Interviewer: The target is a CGCGG family rSAM-modified RiPP protein from Halobacteria: MQDPVTDERHDNSWSANLEKPEHADDPDVVVAGAKRAVEYTLPGNHVNLVTHGDHGHPEEYLYDVLRDTFGQQIAVDYVEQCGCGGHVSRVHVLGG

The starting antibody Fv, with heavy (HC) and light (LC) chains each numbered sequentially, is: VH: EVTLKESGPALVKPTQTLTLTCTFSGFSVRQYSGAVGWIRQPPGKALEWLANIFRDDEKFYNPSLKNRLTISKDTSKNQVVLTMTNMDPVDTATYYCARMEFLSIGVWGQGTMVTVSS VL: DIQMTQSPSSLSASVGDRVTITCLASEDVDIFLAWYQQKPGKAPKLLIYAIIDLQSGVPSRFSGSGSGTDYTLTISSLQPEDFATYYCQQSLSSPFTFGGGTKVEIK

Predicted structure:
């Protein structure tokens, strides 16, 4: 069984590691992990989604899915690409 | 369990070329999508980043040392190699290999001391 | 290049003290800020990544804070095993740069 990106609900702002080998092999696992990370982030907090540089800018494949799934409950911002290669997206979970 | 181990000459004469090898265990350097690379630390001084190499063979070097450094992968041996030309006594340092992880340097090797003297 | 300035360069404190180490970046590094601990003769060890997130196995007495250009590592109750040199590091852009280090000595 695959390890989920998180098993705990977060009443805090945090960062989700979507740069694991399973994420590199399958972008659909990235999308599923991102949805779970947002779902498990309690309102009033944000989660930083860290994705592989090899998958390109996350706006190209991730943000529309997140907005379709969570609608007005979230705000998605791009932060920056790490010099190490990873992209950072910040998802605020609204309504707190 | 991920481990990184540096090997190479412990003593180098001025003007010679240093070759260091990092052997990785617990993951595949061929498949790892983040960077692996090298950092050094002169005795009693701060850490200095040297070079990174990515899965697609894209390479980045510290600009102050760019003309002296070459980084490469040997994926058949699960290794990364650093060469540094024209060594000088000021290059005496502990050299660490490293794996970039989650926006940082998450895994470090034990380090190997390189002394440059006649 | 982004310059990282640590202060103080060294400090002495007693077991149980609260210790604060400051890192100033020459420009905004956002989340791309990490802290490392290095004991004599040993490789550095990652303590904190993304400003606030503790690496696995790091005691909760370590915490990070800050934003923009000003960042802080705090040890809430100094322990004998915490004597070491601490480094901040930015990973936003190459070259990755480290602070000059803060040596923490325990009385």
């Amino acid at each position: 069984m695959q390890d989920p990106v998180t098993d705990e609900r977060h009443d805090n702002s945090w960062s989700a590691n979507l740069e694991k080998p399973e994420h590199a092999d399958d972008p659909d696992v990235v999308v599923a992990g991102a949805k779970r990370a947002v779902e498990y982030t309690l309102p009033g907090n944000h989660v930083n989604l860290v994705t592989h540089g090899d998958h390109g800018h996350p706006e190209e494949y991730l943000y529309d899915v997140l907005r379709d799934t969570f609608g007005q409950q979230i705000a998605v911002d791009y932060v920056e690409q790490c010099g190490c290669g990873g992209h950072v997206s910040r998802v605020h979970v609204l309504g707190g | 369990e991920v481990t990184l181990k540096e090997s190479g000459p412990a003593l180098v004469k001025p003007t010679q070329t240093l070759t260091l090898t990092c052997t990785f265990s617990g993951f595949s350097v061929r498949q790892y999508s983040g960077a692996v690379g090298w950092i050094r630390q002169p005795p009693g001084k701060a850490l200095e980043w040297l070079a990174n190499i990515f899965r697609d063979d894209e390479k980045f070097y510290n600009p102050s040392l760019k003309n002296r450094l070459t980084i490469s992968k040997d994926t058949s041996k699960n290794q990364v190699v650093l060469t540094m030309t024209n060594m000088d006594p000021v290059d005496t340092a502990t050299y660490y290999c490293a794996r970039m992880e989650f926006l940082s340097i998450g895994v470090w090797g034990q380090g190997t001391m390189v002394t440059v003297s006649s | 290049d982004i310059q990282m300035t640590q202060s103080p360069s060294s400090l002495s404190a007693s077991v149980g003290d609260r210790v604060t180490i400051t890192c100033l970046a020459s420009e905004d590094v956002d989340i791309f800020l990490a802290w490392y601990q290095q004991k004599p003769g040993k490789a550095p060890k990652l303590l904190i990544y993304a400003i606030i997130d503790l690496q696995s196995g790091v005691p909760s007495r370590f915490s990070g804070s800050g934003s923009g250009t000003d960042y802080t590592l705090t040890i809430s109750s100094l322990q004998p095993e915490d004597f070491a040199t601490y480094y901040c590091q930015q990973s936003l852009s190459s070259p990755f740069t480290f602070g000059g280090g803060t040596k923490v000595e325990i009385k």

Designer: The structures here are computed, so every effect on binding is a prediction, not a measurement.

Interviewer: Does the mutant with HC R55->K, LC D53->P and LC F96->V hold the target more tightly?

Designer: Seemingly not; its predicted grip loosens greatly. Originally, HC R55 forms a salt bridge with target D54, LC D53 hydrogen-bonds to target S15, and LC F96 rests on target G83. The mutant cannot be placed reliably, and no single swap can be blamed.

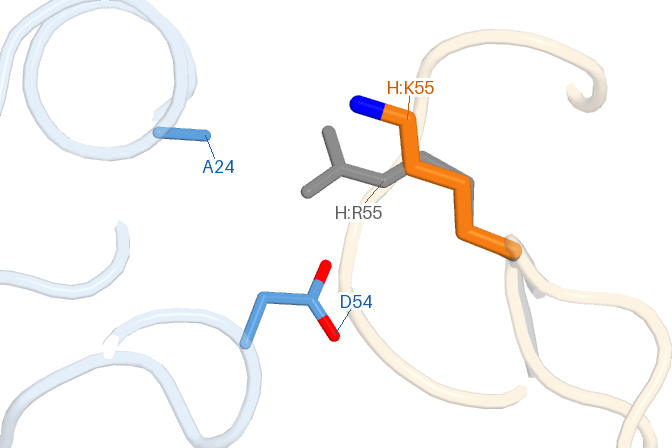
HC R55->K overlaid on the earlier pose, with the old side chain gray, the new orange, and target A24 and D54 blue. Throughout, dashed lines are the polar contacts of just the one model drawn; the text goes by what most predictions agree on, which may be fewer bonds.

Interviewer: What happens to binding with HC L103->I?

Designer: It is predicted to fall sharply. Leucine sits against hydrophobic target V50, C82 and V88. Isoleucine branches nearer the backbone and may fit that patch poorly, though its placement is uncertain.

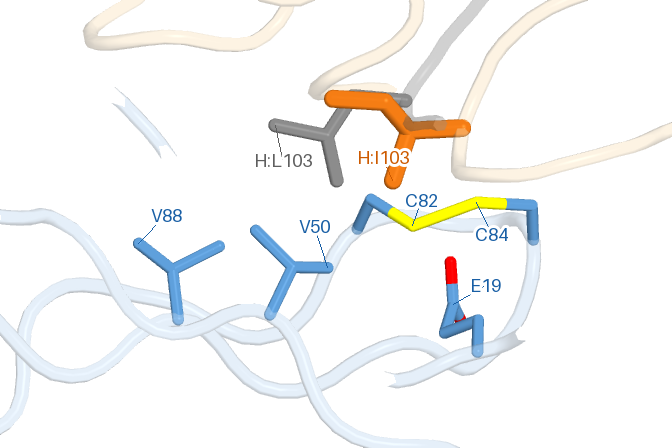
HC L103->I with target V50, C82 and V88.

Interviewer: Would HC F102->Y, LC F32->N and LC F96->V be a gain or a loss?

Designer: A predicted loss. These phenylalanines cover, respectively, target S15 to N17 and V50; E80 to C82 and V88; and G83. More polar or smaller replacements may cover them less well, but no dependable structure confirms that.

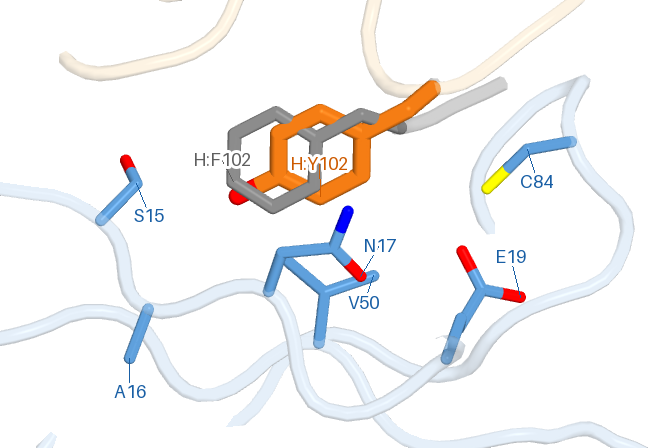
HC F102->Y with target S15, A16, N17 and V50.

Interviewer: Does combining HC F54->R, HC L103->I and LC L92->I improve binding, or is it a liability?

Designer: It's a large predicted liability, with no clear binding arrangement. HC F54 originally touches target C84 and G85, while LC L92 touches target E80 and bonds to the G83 backbone. HC L103->I is damaging alone, so the others' effects are unclear.

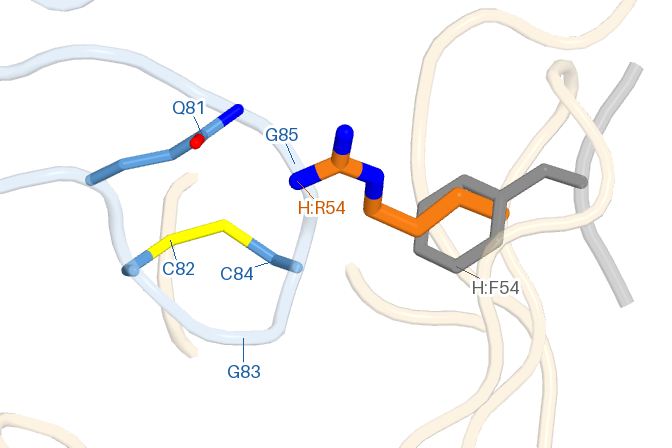
HC F54->R with target Q81 through G85.

Interviewer: Is binding increased, decreased or unchanged by HC F102->L, HC L103->W and LC F32->Y?

Designer: Greatly decreased, in the prediction. The original three share the patch around target V50, C82 and V88. Tryptophan might crowd it, but the new contacts are unresolved.

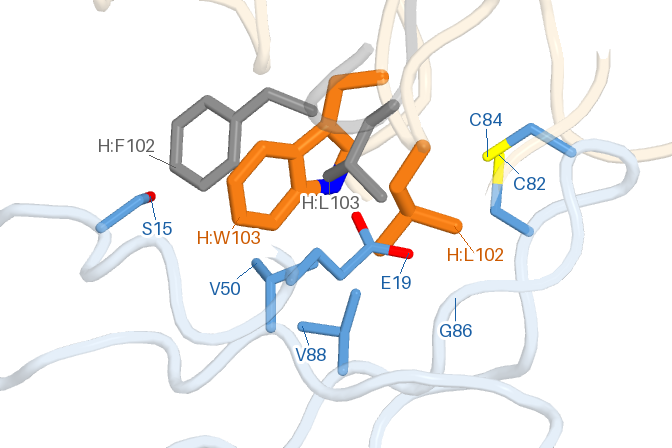
HC F102->L and L103->W overlaid on the earlier pose, with target V50, C82 and V88.

Interviewer: Does LC S91->T tighten the hold?

Designer: Seemingly not; the modelled grip loosens. Both residues make the same backbone hydrogen bond with target G83, so the contacts don't explain the drop.

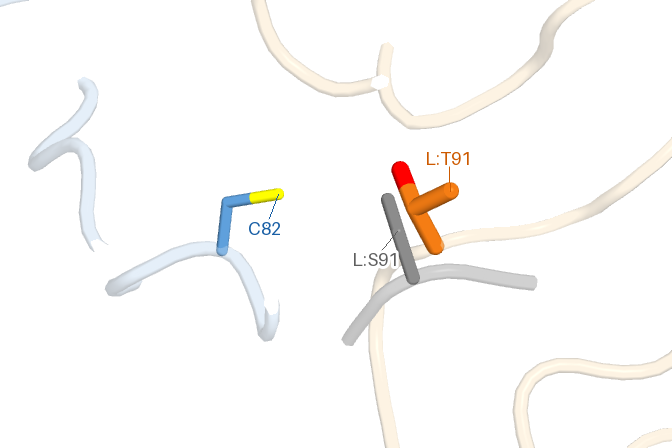
LC S91->T with target C82.

Interviewer: What happens with LC S93->I?

Designer: Predicted binding goes down. Serine only grazes target G83, and isoleucine makes no lasting contact. So small a difference leaves the cause unclear.

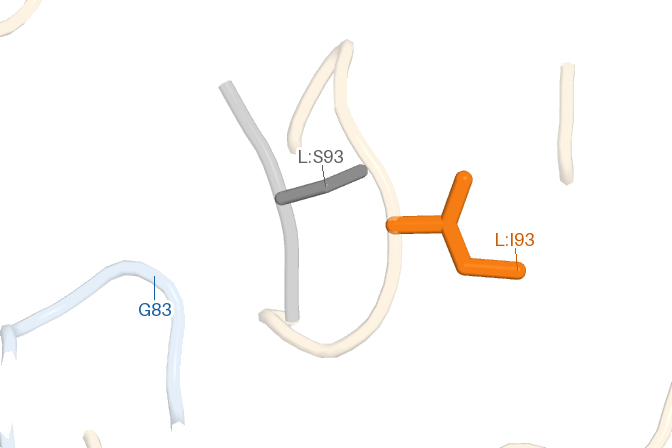
LC S93->I with target G83.

Interviewer: Would HC S33->F be a gain or a loss?

Designer: Neither one; predicted binding is about the same. Phenylalanine still touches target H52 and reaches E19 and A24, but gives up serine's hydrogen bond to H52. The changes may cancel.

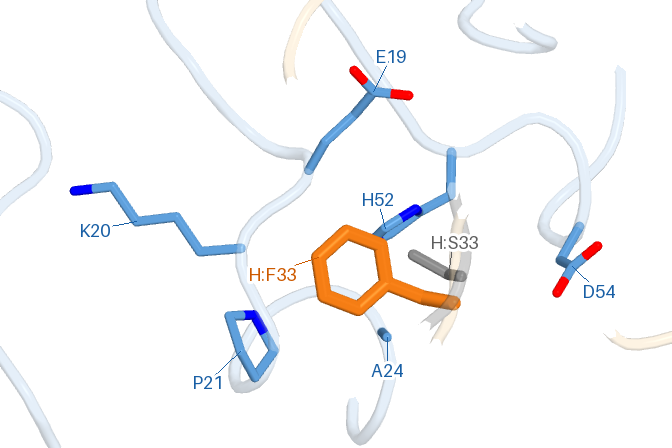
HC S33->F with target E19, A24 and H52.

Interviewer: Is HC F54->W an improvement or a liability?

Designer: A severe predicted liability. Phenylalanine lies against target C84 and G85. The larger ring may not fit so near the target backbone, though there is no trustworthy structure to check.

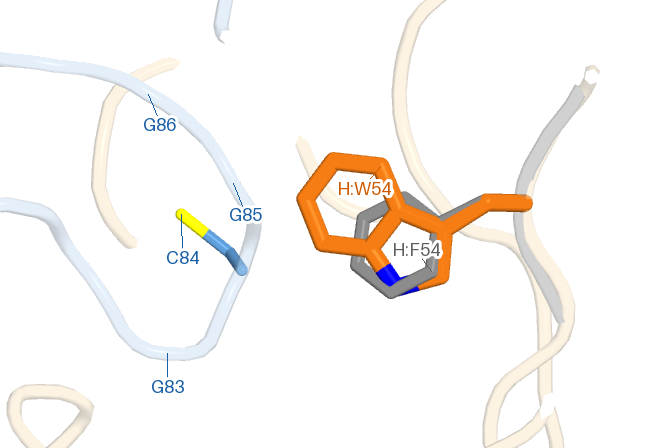
HC F54->W overlaid on the earlier pose, with target G83 through G86.

Interviewer: How would you classify binding with HC F102->M, LC F32->W and LC S91->Y?

Designer: Sharply decreased, as computed. Two broadly contacting phenylalanines change shape, and a large ring arrives where the LC backbone bonds to target G83. Disrupted packing is plausible, but the mutant's position is uncertain.

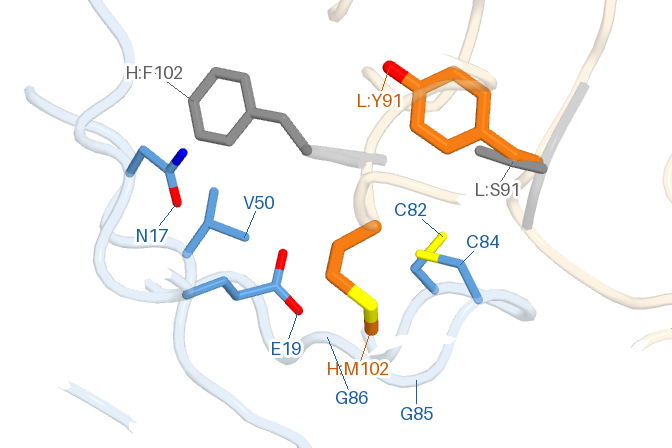
HC F102->M and LC S91->Y overlaid on the earlier pose, with target N17, V50 and C82.

Interviewer: Does the LC S91->I mutant hold on more tightly?

Designer: Seemingly yes; predicted binding improves, making this the best design so far. Isoleucine keeps the backbone bond to target G83 and adds packing against C82 and G83, while LC F32 picks up target V79. It may fill space that serine and threonine cannot reach.

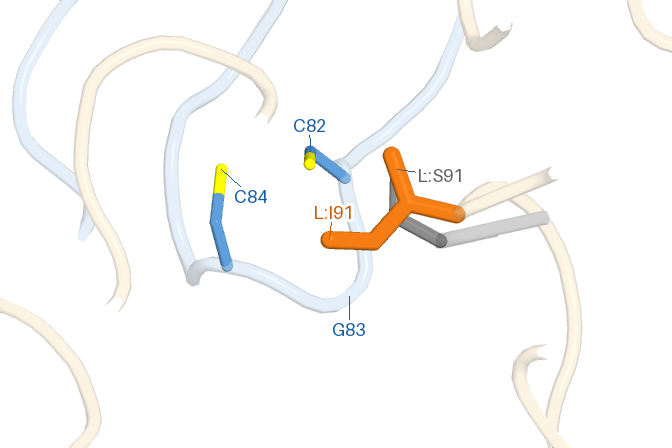
LC S91->I with target C82, G83 and C84.

Interviewer: What happens when HC S33->Y, HC A35->L and LC L92->K are added?

Designer: Predicted binding goes up, and all three carry forward. HC L35 presses against target C84 and G85, where alanine only brushed C84. However, HC Y33 loses target H52, LC K92 only skims target E80 and Q81 where leucine packed against E80, and HC F54 leaves target C84. The new leucine packing could contribute, but no mutant isolates it.

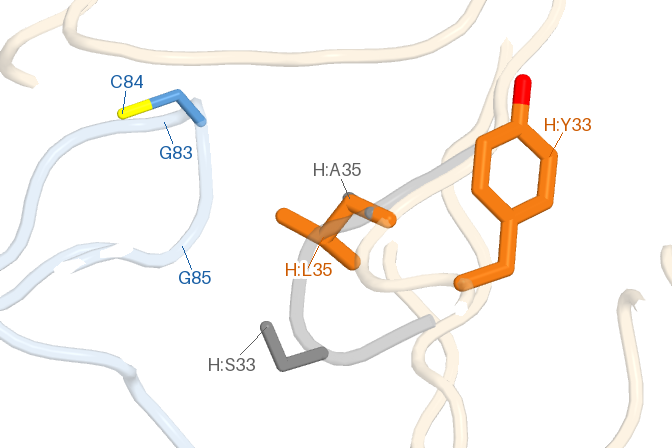
HC S33->Y and A35->L with target G83 to G85, the old binder overlaid on the new pose.

Interviewer: Would HC M100->G, HC E101->A and LC S94->R be a gain or a loss?

Designer: A predicted loss. The HC swaps remove methionine's packing against target C84 and glutamate's faint contacts with E19 and C84. LC R94 adds a hydrogen bond to the target G83 backbone, and neighbouring contacts shift both ways, so the cause is hard to assign.

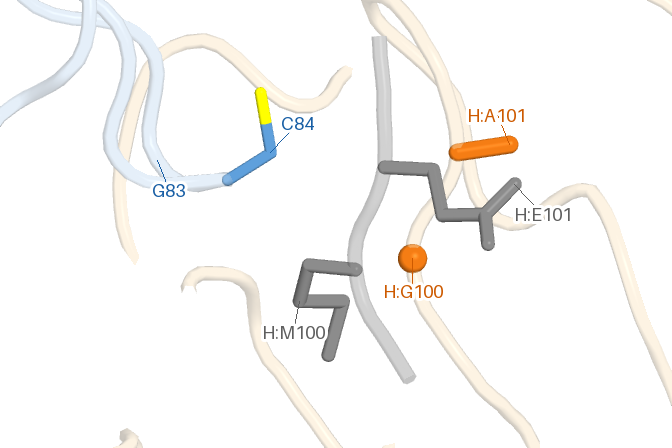
HC M100->G and E101->A with target G83 and C84.

Interviewer: Does LC S94->R alone improve the best design so far, or is it a liability?

Designer: It's a large predicted liability. Serine has no stable contact, whereas arginine bonds to the target G83 backbone. LC I31 and K92 also gain contacts, but HC L35 loses target G85 and LC F32 loses target V79. Those losses may matter, though they hardly explain so large a drop.

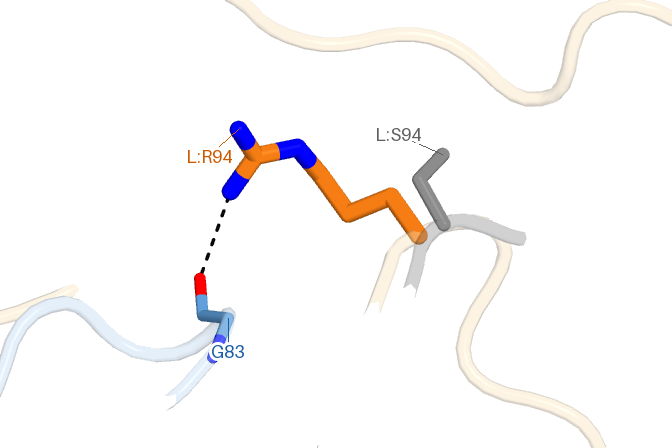
LC S94->R with target G83, the old binder overlaid on the new pose.

Interviewer: Is binding increased, decreased or unchanged with HC F54->T, E101->N and L103->I?

Designer: Predicted binding is greatly decreased. Beforehand, HC F54 meets target G53 and D54, HC E101 brushes target E19 and C84, and HC L103 covers target V50 and C82. The new arrangement is unresolved, but the result fits the earlier cost of that isoleucine.

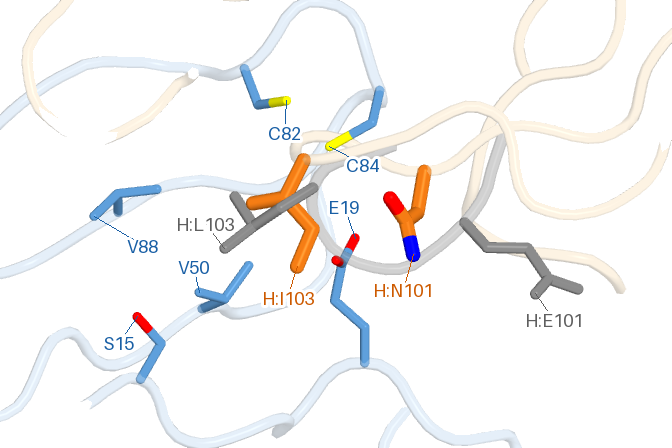
HC L103->I and E101->N overlaid on the earlier pose, with target E19, V50 and C82.

Interviewer: Do HC Y33->T, HC M100->A and LC I91->H give a tighter hold?

Designer: Seemingly yes; the computed grip tightens, and this becomes the best design so far. Unlike tyrosine, HC T33 touches target A24 and H52 and hydrogen-bonds to H52, perhaps because its short side chain positions the hydroxyl well. HC A100 still reaches target C84, and LC H91 keeps the target C82 contact and G83 backbone bond, though HC L35 loses target G85. The credit belongs to the combination.

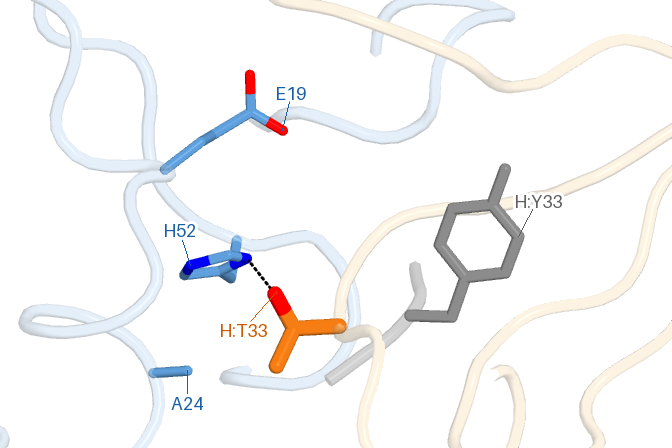
HC Y33->T with target E19, A24 and H52.

Interviewer: What happens with HC V29->L, LC H91->I and LC S94->R?

Designer: Binding is expected to go down. Neither residue at HC 29 engages the target. LC I91 adds target C84 and LC R94 bonds to target G83, among other gains. Meanwhile HC N52 loses its bond to target G83, and HC A100 and LC F32 lose some packing. Arginine may compete with HC N52, but that is an inference.

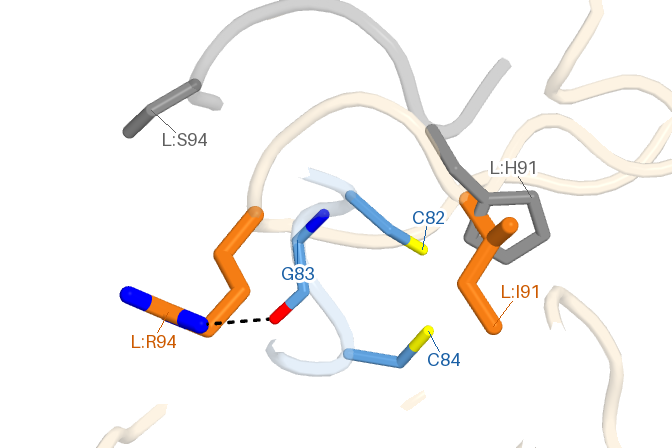
LC H91->I and S94->R with target C82, G83 and C84.

Interviewer: Would LC I52->S, D53->E and S94->R be a gain or a loss?

Designer: Neither one, as predicted, so none is kept. LC 52 stays out of contact. LC D53 has no stable contact in this background, while the longer glutamate touches target W14 and S15 and hydrogen-bonds to S15. LC R94 again bonds to target G83 as HC N52 lets go, and HC T33 loses its target A24 packing and H52 bond. Gains and losses may balance.

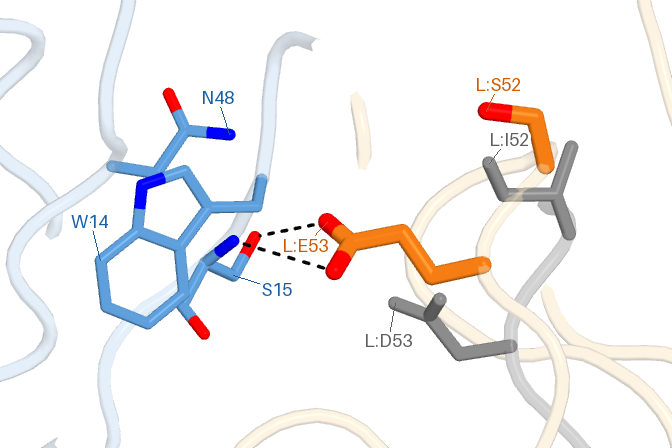
LC D53->E and I52->S with target W14, S15 and N48.

Interviewer: Which design is best overall?

Designer: The one carrying HC S33->T, A35->L and M100->A with LC S91->H and L92->K. Its interface is modelled confidently, and it is predicted to bind far better than the start: VH: EVTLKESGPALVKPTQTLTLTCTFSGFSVRQYTGLVGWIRQPPGKALEWLANIFRDDEKFYNPSLKNRLTISKDTSKNQVVLTMTNMDPVDTATYYCARAEFLSIGVWGQGTMVTVSS VL: DIQMTQSPSSLSASVGDRVTITCLASEDVDIFLAWYQQKPGKAPKLLIYAIIDLQSGVPSRFSGSGSGTDYTLTISSLQPEDFATYYCQQHKSSPFTFGGGTKVEIK

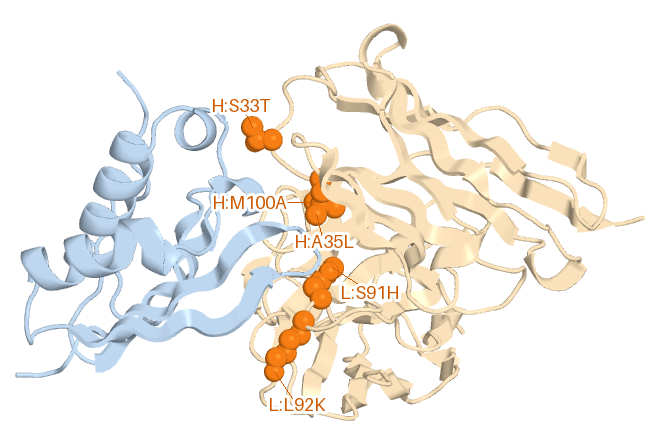
The final complex, with the target pale blue, the binder pale orange and the changed side chains as orange spheres.

Interviewer: What does this target want from a binder?

Designer: The predictions favor closely fitted hydrophobic cover over its strands: HC F102 on target S15 to N17 and V50, HC L103 on target V50 and C82, and LC F32 on target V79, E80, C82 and V88.

Around target C82 to G85, they favor isoleucine or histidine at LC 91, packing while the backbone bonds to target G83. HC L35, A100 and F54 and LC F96 supply nonpolar contacts there, and HC N52 adds a hydrogen bond. At the edges, the best design has a small hydroxyl residue at HC 33 for target H52, with salt bridges from HC R55 to target D25 and D54 and from LC D30 to target R90.

The predictions argue against HC L103->I, HC F54->W, LC S91->T, LC S93->I and LC S94->R, each costly alone, and every combination replacing HC F102 and LC F32 fares worse. Here a conservative swap can be expensive, and an extra hydrogen bond need not improve predicted binding.